The target is a gamma-glutamylcyclotransferase AIG2-like domain-containing protein: MSSSGARHELLFSYGTLQLERVQLESFGRLLEGEEDAMPGFRRTMVEITDPEVLRKSGERFHPIVAPSGDPADEVAGKVFQVTAAELAAADLYEVADYKRVAVRLKSGKQAWVYIRA

The starting binder is a nanobody of 125 residues: QVQLQESGGGLVQAGGSLRLSCAASGHTSSIYIMGWFRQAPGKEREFVGAILWDDGSTSYADSVKDRFTISRDNAKNTVYLEMNNLKPEDTAVYYCAALSVPADPTELLRYADYWGQGTQVTVSS

Co-folded model of the target and the binder:
């Protein structure tokens, strides 16, 4: 049982949620995090053809993270302790094309991560 | 701790070519992505293209796709923007930007850690 009295979730971020300015804008506080990695994934740039995504972003290419098929690959990032309310705020920060999934990190921790659907 | 310096701007006739450079110095090992943006008079700064520092993957705005090419010289910590078939609407101040984490073009514009001072490109008709 957490000493805070609130149930904490683990959220892994490989992107801009790692930035303090983004955390302050999204959550109103800095998150407590530590370095970690997500094995078996690789980052790449993908052309976006969905008109709704293009309208929202104004840009044709977005970075994505996807399973690579190579267990030696990994995507570096940070794992943070967040509340359920903060996960809801992270859902709003991540655009509609991302889904929250559970992954096992290099450290052995299980965490949520946002991956493009 | 990272300084970015653009160069290579100037006056060029429509249909011509120009190559811009963005030299990075300082703690360049922290760079994940570098991007080019431009700002024409009276307009907002807009994305031109970007390159991932590690693998050299590139992306481009639709307006410049097939005319502009981004490359990196690892030995010089320099990113290039080769601009071909230039048009008057390409006239702008061109800026390079760098960020230490992955980002899409909107996030790069909003959150870039470092910006260069800009270099003017003027395309005469």
């Amino acid at each position: 049982m957490s000493s805070s009295g609130a149930r904490h979730e683990l959220l892994f971020s490989y992107g801009t949620l790692q930035l303090e300015r983004v955390q302050l804008e999204s959550f109103g506080r800095l998150l407590e995090g530590e370095e970690d990695a997500m094995p078996g994934f690789r980052r790449t740039m993908v052309e976006i053809t969905d008109p709704e995504v293009l309208r929202k972003s104004g840009e044709r290419f977005h970075p994505i993270v996807a399973p690579s098929g190579d267990p030696a690959d990994e995507v570096a990032g940070k794992v943070f302790q967040v509340t359920a309310a903060e996960l809801a705020a992270a859902d709003l920060y991540e655009v509609a094309d991302y889904k929250r999934v559970a992954v096992r990190l290099k450290s052995g921790k299980q965490a949520w991560v946002y991956i493009r659907a | 701790q990272v300084q970015l310096q653009e160069s290579g701007g100037g006056l060029v006739q429509a249909g011509g070519s120009l190559r811009l450079s963005c030299a990075a110095s300082g703690h360049t090992s922290s760079i994940y992505i570098m991007g080019w943006f431009r700002q024409a008079p009276g307009k907002e700064r807009e994305f031109v293209g970007a390159i991932l520092w590690d693998d050299g993957s590139t992306s481009y705005a639709d307006s410049v796709k097939d005319r502009f090419t981004i490359s990196r010289d690892n030995a010089k910590n320099t990113v290039y923007l080769e601009m071909n078939n230039l048009k008057p609407e390409d006239t702008a101040v061109y800026y390079c930007a760098a960020l230490s984490v992955p980002a899409d073009p909107t996030e790069l514009l909003r959150y870039a850690d470092y910006w260069g001072q800009g270099t003017q490109v003027t395309v005469s008709s």

Numbering is sequential along each chain, not by an antibody scheme, and residues belong to the binder unless assigned to the target. The site on the target combines helical residues (Thr16, Gln18, Arg21, Val22, Glu25, Tyr93), strand residues (Arg43, Met45, Phe61, Pro63 to Val65, Tyr98) and loops (Tyr14, Gly15, Leu19, Gly58 to Arg60). At the start, CDR3 reaches across all three, while CDR1 meets target Arg43 and CDR2 rests on target Met45 and Phe61. All structures and effects described here come from computation, not from experiment.

The first trial, p.Ala103Asn in CDR3, is predicted to be very harmful. Ala103 only grazes target Thr16 and Pro63, and with asparagine no reliable pose emerges. A larger, polar side chain may not fit there, though the contacts cannot confirm this.

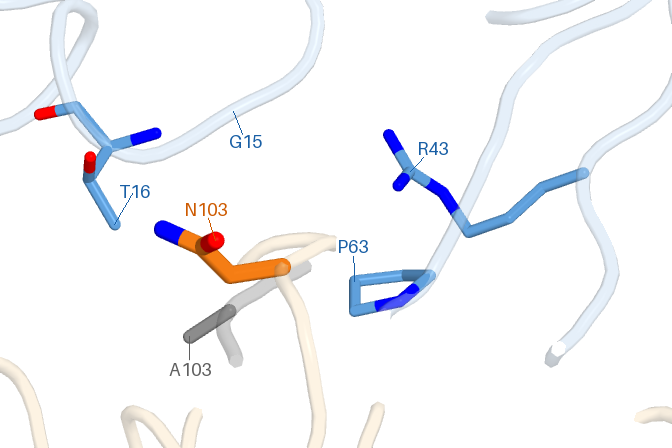
The replacement p.Ala103Asn, laid onto the earlier pose near target Thr16 and Pro63, with the old side chain gray, the new one orange and target residues blue. Dashes in these pictures mark polar contacts in a single prediction; the text counts only contacts that most of the models share.

With p.Pro102Phe, also in CDR3, computed binding goes up. Proline lies against target Tyr14 and Arg43, and phenylalanine keeps both while extending to target Pro63, Ile64 and Val65. The ring probably covers a largely nonpolar patch that proline is too short to reach. Elsewhere, Asp54 gains a salt bridge to target Arg43, although Glu107 comes near the like charge of target Glu94. This variant becomes the working design.

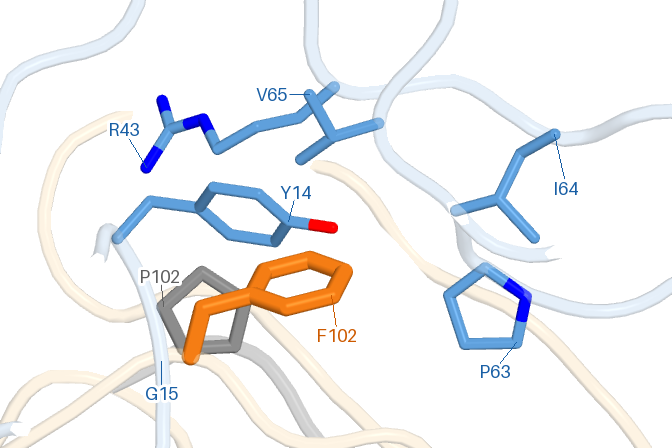
The replacement p.Pro102Phe among target Tyr14, Arg43, Pro63, Ile64 and Val65.

Next door, p.Val101Met is far inferior by the score. Valine nestles against target Gly15, Thr16, Gln18 and Leu19, whereas the methionine variant cannot be placed with confidence. Both residues are hydrophobic, so the extra length is a likely cause.

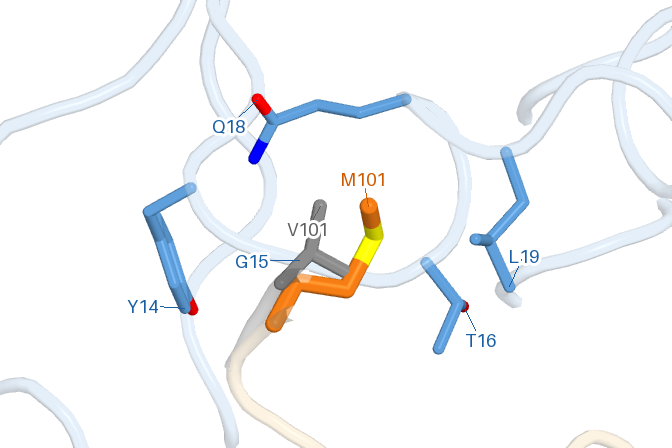
The replacement p.Val101Met beside target Gly15, Thr16, Gln18 and Leu19.

In CDR1, p.Tyr32Gln is predicted to be harmless. Tyrosine both leans on target Arg43 and hydrogen-bonds to it, while glutamine keeps only the hydrogen bond. Elsewhere, the repulsion at Glu107 disappears, as does a salt bridge from Asp113 to target Arg21. The ring seems dispensable when a polar contact remains, but without a gain the working design keeps Tyr32.

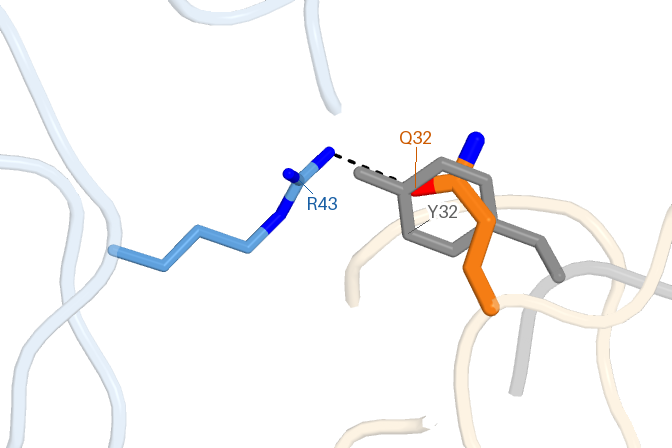
The replacement p.Tyr32Gln next to target Arg43.

The variant p.Val101Lys is predicted to bind much worse. Valine's fit against the target's Gly15 to Leu19 stretch gives way to an uncertain pose. Lysine is long, like methionine, and also brings a charge that would be costly to bury.

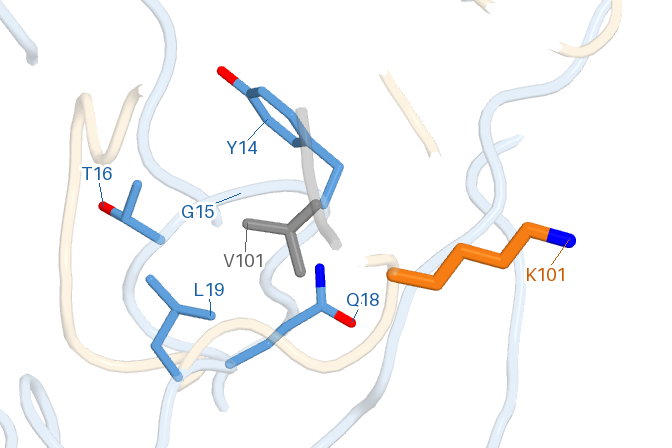
The replacement p.Val101Lys, laid onto the earlier pose by target Gly15, Thr16, Gln18 and Leu19.

Combining p.Phe102Arg and p.Ala112Trp in CDR3 sends computed binding sharply down. Phe102 covers the patch around target Pro63, Ala112 just brushes target Arg21, and the variant has no dependable pose. Arginine would put a positive charge near target Arg43, and tryptophan adds considerable bulk, so either could be responsible.

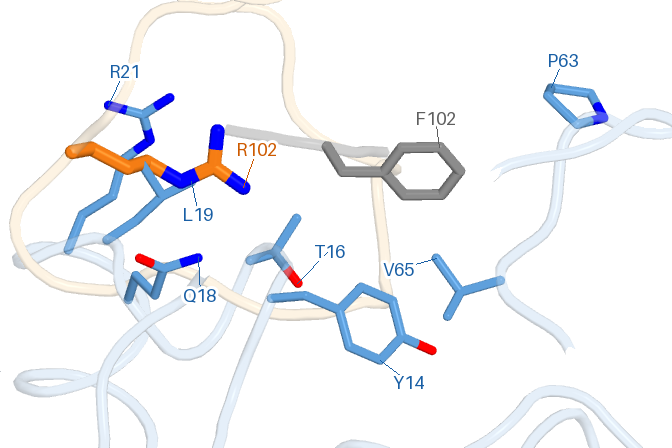
The replacement p.Phe102Arg, laid onto the earlier pose with target Tyr14, Pro63 and Val65.

The CDR3 pair p.Phe102Tyr and p.Asp104Phe is also far inferior by the score. Tyr102 gains hydrogen bonds to target Tyr98 and the backbone of target Pro63, but no longer reaches target Ile64 and Val65. Position 104 trades a salt bridge with target Arg116 for packing against target His62. The pose shifts, and Glu107 loses its hold on target Thr16. The new hydrogen bonds apparently do not repay these losses, which cannot be assigned to one replacement.

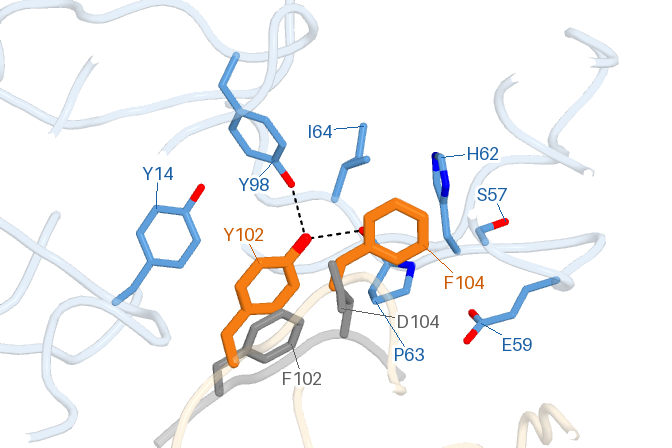
The replacements p.Phe102Tyr and p.Asp104Phe with target Tyr14, His62, Pro63, Ile64 and Tyr98.

Computed binding is essentially unchanged by p.Thr58Val in CDR2. Threonine skims target Met45, and the similarly shaped valine skims target Met45 and Val46, so this position probably contributes little. The salt bridge from Asp104 to target Arg116 disappears at no evident net cost. The working design stays as it is.

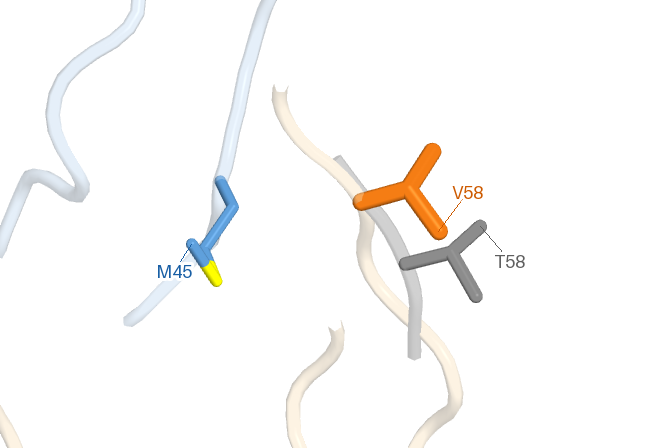
The replacement p.Thr58Val near target Met45.

The replacement p.Val101Ile is predicted to be severely harmful. Isoleucine has valine's branching and just one more carbon, yet the contacts with target Gly15, Thr16, Gln18 and Leu19 give way to another unreliable pose. Taken with methionine and lysine, this suggests a space with no room beyond valine.

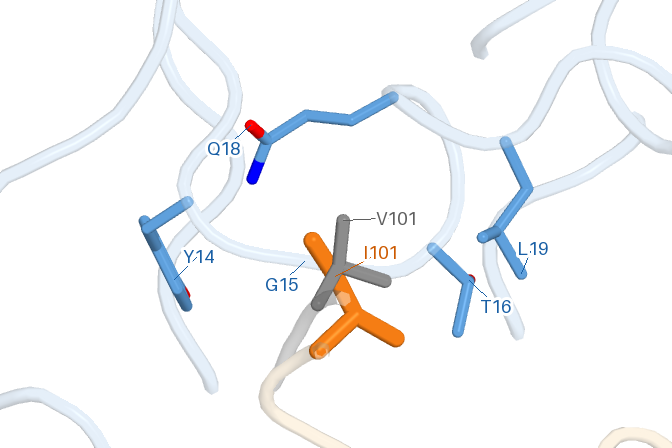
The replacement p.Val101Ile beside target Gly15, Thr16, Gln18 and Leu19.

Together, p.Tyr32Arg and p.Phe102Ile give a design that is predicted to bind worse. Where Tyr32 offers target Arg43 a hydrogen bond and packing, Arg32 confronts it with a like charge. Ile102 keeps target Arg43 and Pro63 but gives up target Tyr14, Ile64 and Val65. Repulsion and reduced coverage may both contribute, despite a salt bridge gained between framework Lys65 and target Glu47.

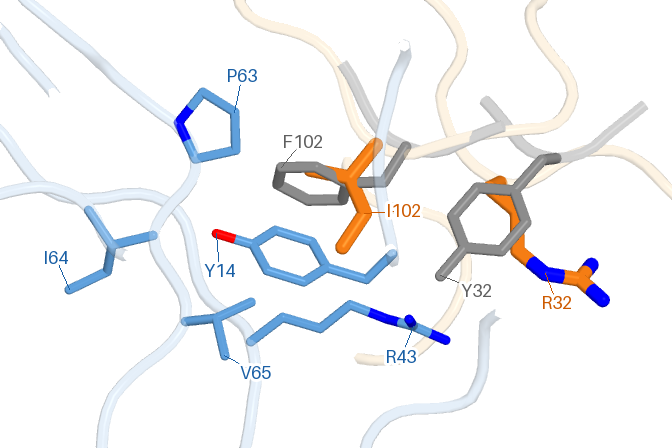
The replacements p.Phe102Ile and p.Tyr32Arg with target Tyr14, Arg43, Pro63, Ile64 and Val65.

The pairing of p.Asp55Val in CDR2 and p.Asp113Glu in CDR3 is superior by the score. Each removes a salt bridge: Asp55 pairs with target Arg43 and Asp113 with target Arg21, whereas Val55 has no lasting contact and Glu113 rests on target Leu19. The pose shifts, bringing Leu52 onto target Pro63, and Ser59 and the Tyr60 backbone against target Glu59, while Glu107 loses its hydrogen bond to target Thr16.

Exposed salt bridges often add little because water competes for both charges, so the new seating may outweigh them. Neither replacement can be credited alone, and both enter the working design.

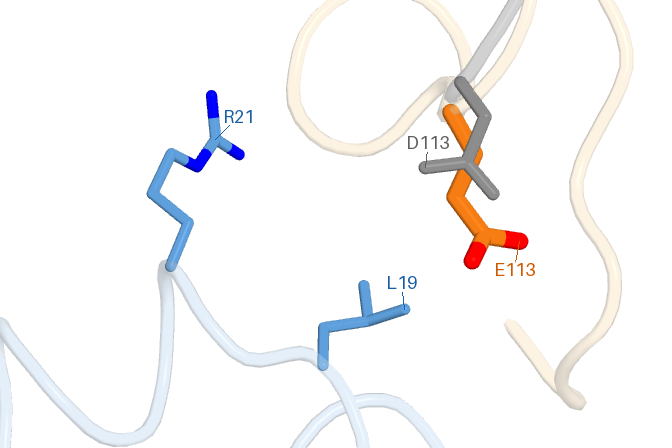
The replacement p.Asp113Glu with target Leu19 and Arg21.

Computed binding falls steeply with p.Phe102Gly. In the working design, Phe102 makes a backbone-to-backbone hydrogen bond with target Tyr14 in addition to its broad packing. Glycine loses that bond and retains only faint contact with target Tyr14, Gly15 and Arg43. Made alone, this replacement supports the importance of the ring, and glycine's flexibility may also loosen the loop.

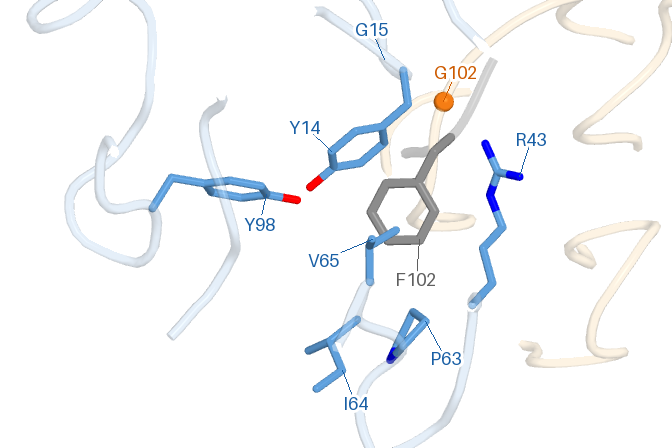
The replacement p.Phe102Gly among target Tyr14, Gly15, Arg43, Pro63, Ile64 and Val65.

The combination of p.Tyr32Gly and p.Asp104Ala is predicted to bind far worse. Position 32 loses its packing on target Arg43, and position 104 exchanges a hydrogen bond to target His62 for a glancing contact with target Pro63. The pose moves, and Ser59 and Tyr60 lose contacts with target Glu59. Trimming both side chains may remove supports for the binder's orientation, though their shares are unknown.

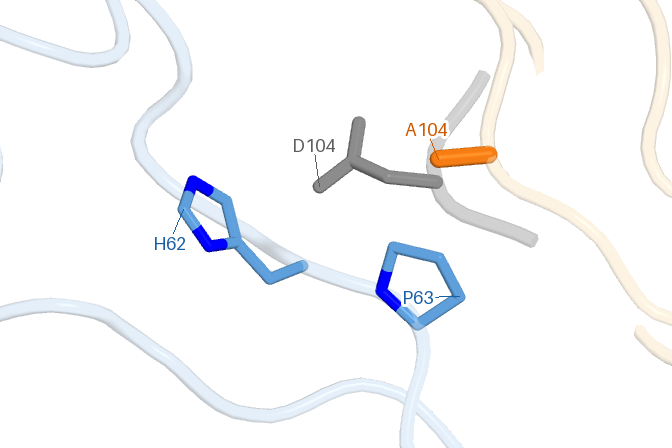
The replacement p.Asp104Ala near target His62 and Pro63.

In CDR2, p.Leu52Tyr is predicted to be helpful. Leucine lies against target Met45 and Pro63, and tyrosine preserves both contacts while adding a hydrogen bond to target Glu59. A ring tipped with a hydroxyl seems well suited to a nonpolar surface with an acidic edge. Glu107 also regains target Thr16 and Pro105 settles on target Glu59, although Tyr60 and Asp104 lose hydrogen bonds. Tyr52 joins the working design.

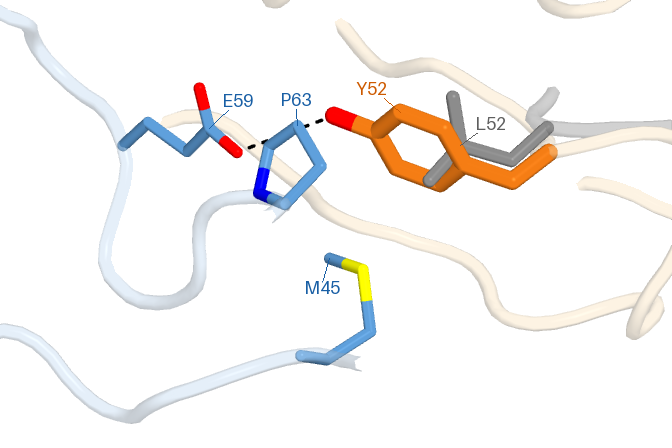
The replacement p.Leu52Tyr with target Met45, Glu59 and Pro63.

The CDR3 variant p.Glu107Ile is greatly inferior by the score. Glutamate packs against target Thr16 and hydrogen-bonds to it, but isoleucine can only pack. Tyr52 also loses its bond to target Glu59, and Tyr111 leaves target Tyr93. A polar partner probably suits the threonine better, but since an earlier gain came despite losing that same bond, the wider disturbance may matter too.

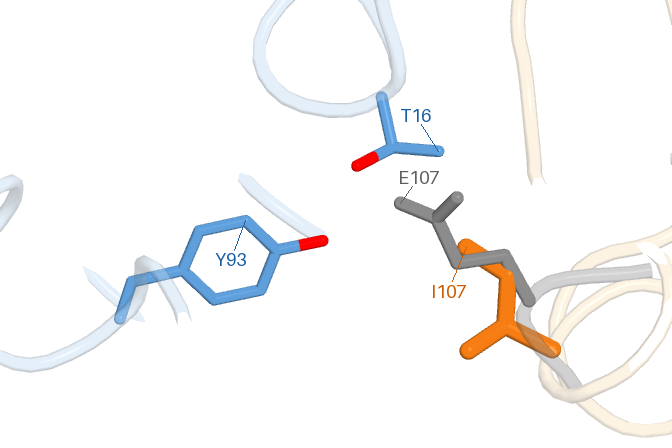
The replacement p.Glu107Ile near target Thr16 and Tyr93.

With p.Tyr52Ser and p.Ser59Asn in CDR2, computed binding drops a long way. Ser52 loses target Met45 and Glu59 and hardly reaches target Pro63, while Asn59 reproduces serine's hydrogen bond and packing with target Glu59. Phe102 also loses its backbone bond to target Tyr14. The contacts point toward the missing tyrosine ring, although the trial does not separate the replacements.

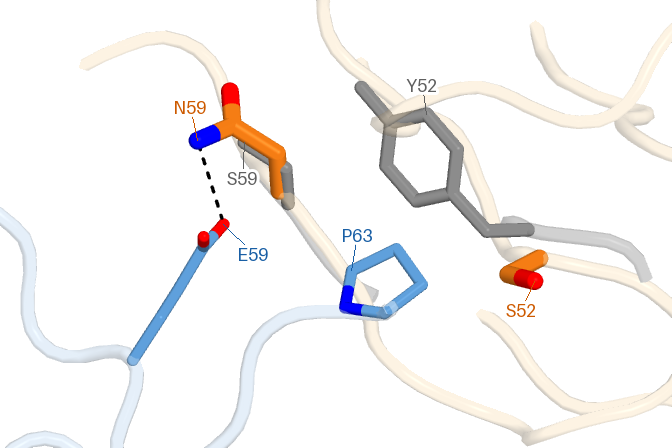
The replacements p.Ser59Asn and p.Tyr52Ser by target Glu59 and Pro63, with the old binder laid onto the new pose.

In CDR3, p.Phe102Leu with p.Pro105Thr is predicted to be very harmful. Leucine keeps the backbone bond and the packing with target Tyr14, Arg43 and Pro63, but falls short of target Ile64 and Val65. Threonine has only a slight contact with target Glu59, where proline sits firmly, and it may make the loop less rigid. Either change could matter, and the contacts that Asp104 gains with target Tyr98 and Arg116 do not compensate.

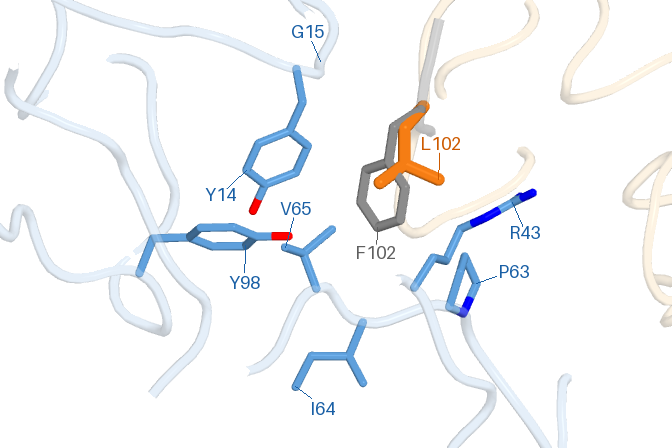
The replacement p.Phe102Leu among target Tyr14, Arg43, Pro63, Ile64 and Val65.

The variant p.Ser59Arg is predicted to bind worse. Arginine turns serine's hydrogen bond with target Glu59 into a salt bridge and still packs there, but Tyr52 and Pro105 both lose their contacts with that glutamate, and Tyr111 loses target Tyr93. The long side chain plausibly displaces neighbors that together are worth more than the charge pair.

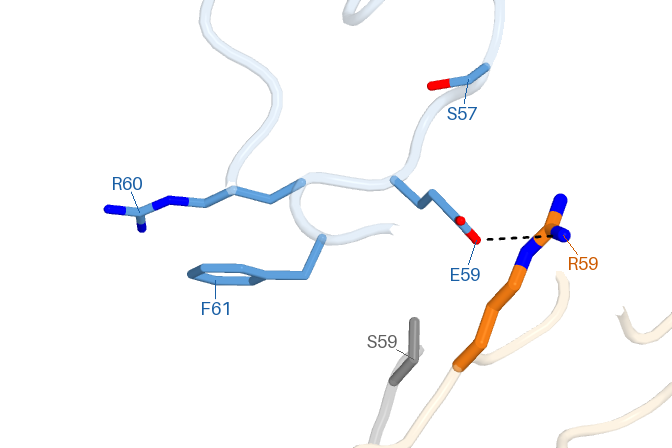
The replacement p.Ser59Arg with target Ser57, Glu59, Arg60 and Phe61.

The best design overall carries p.Leu52Tyr, p.Asp55Val, p.Pro102Phe and p.Asp113Glu. It is predicted to bind far better than the starting nanobody, with a confidently modelled interface.

Its sequence is: QVQLQESGGGLVQAGGSLRLSCAASGHTSSIYIMGWFRQAPGKEREFVGAIYWDVGSTSYADSVKDRFTISRDNAKNTVYLEMNNLKPEDTAVYYCAALSVFADPTELLRYAEYWGQGTQVTVSS

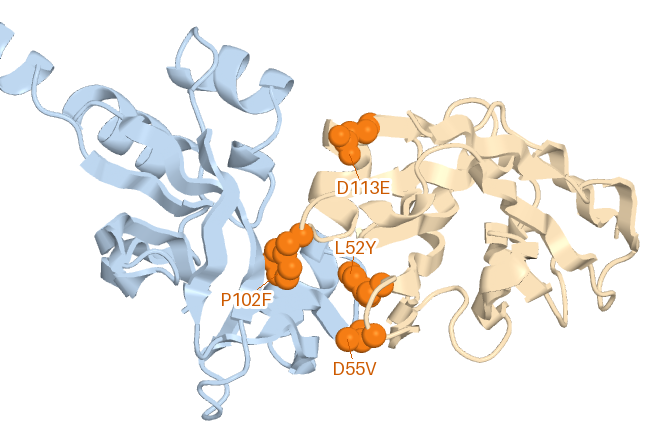
The final complex, with the target pale blue, the binder pale orange and the side chains that differ from the start as orange spheres.

For this target, the predictions favor a closely fitted CDR3. Position 101 suits the compact valine against target Gly15, Thr16, Gln18 and Leu19. Position 102 suits phenylalanine, the only residue tried that spans target Tyr14, Arg43 and Pro63 through Val65. Alanine is preferred to asparagine at 103, and glutamate to isoleucine at 107, beside target Thr16. In CDR2, the predictions favor tyrosine at 52, covering target Met45 and Pro63 while bonding to target Glu59, and a small polar serine at 59 that leaves room around the same glutamate.

Val55 and Glu113 are favored as a pair, whereas glutamine at 32 and valine at 58 make little difference. Asp54 pairs with target Arg43 and Tyr111 lies on target Arg21, Val22 and Tyr93, but neither was varied. The predictions argue against enlarging 101, stripping the ring from 102 and, less certainly, shrinking 52 or placing a positive charge beside target Arg43. They also discourage adding a salt bridge or hydrogen bond at the expense of the contacts around it.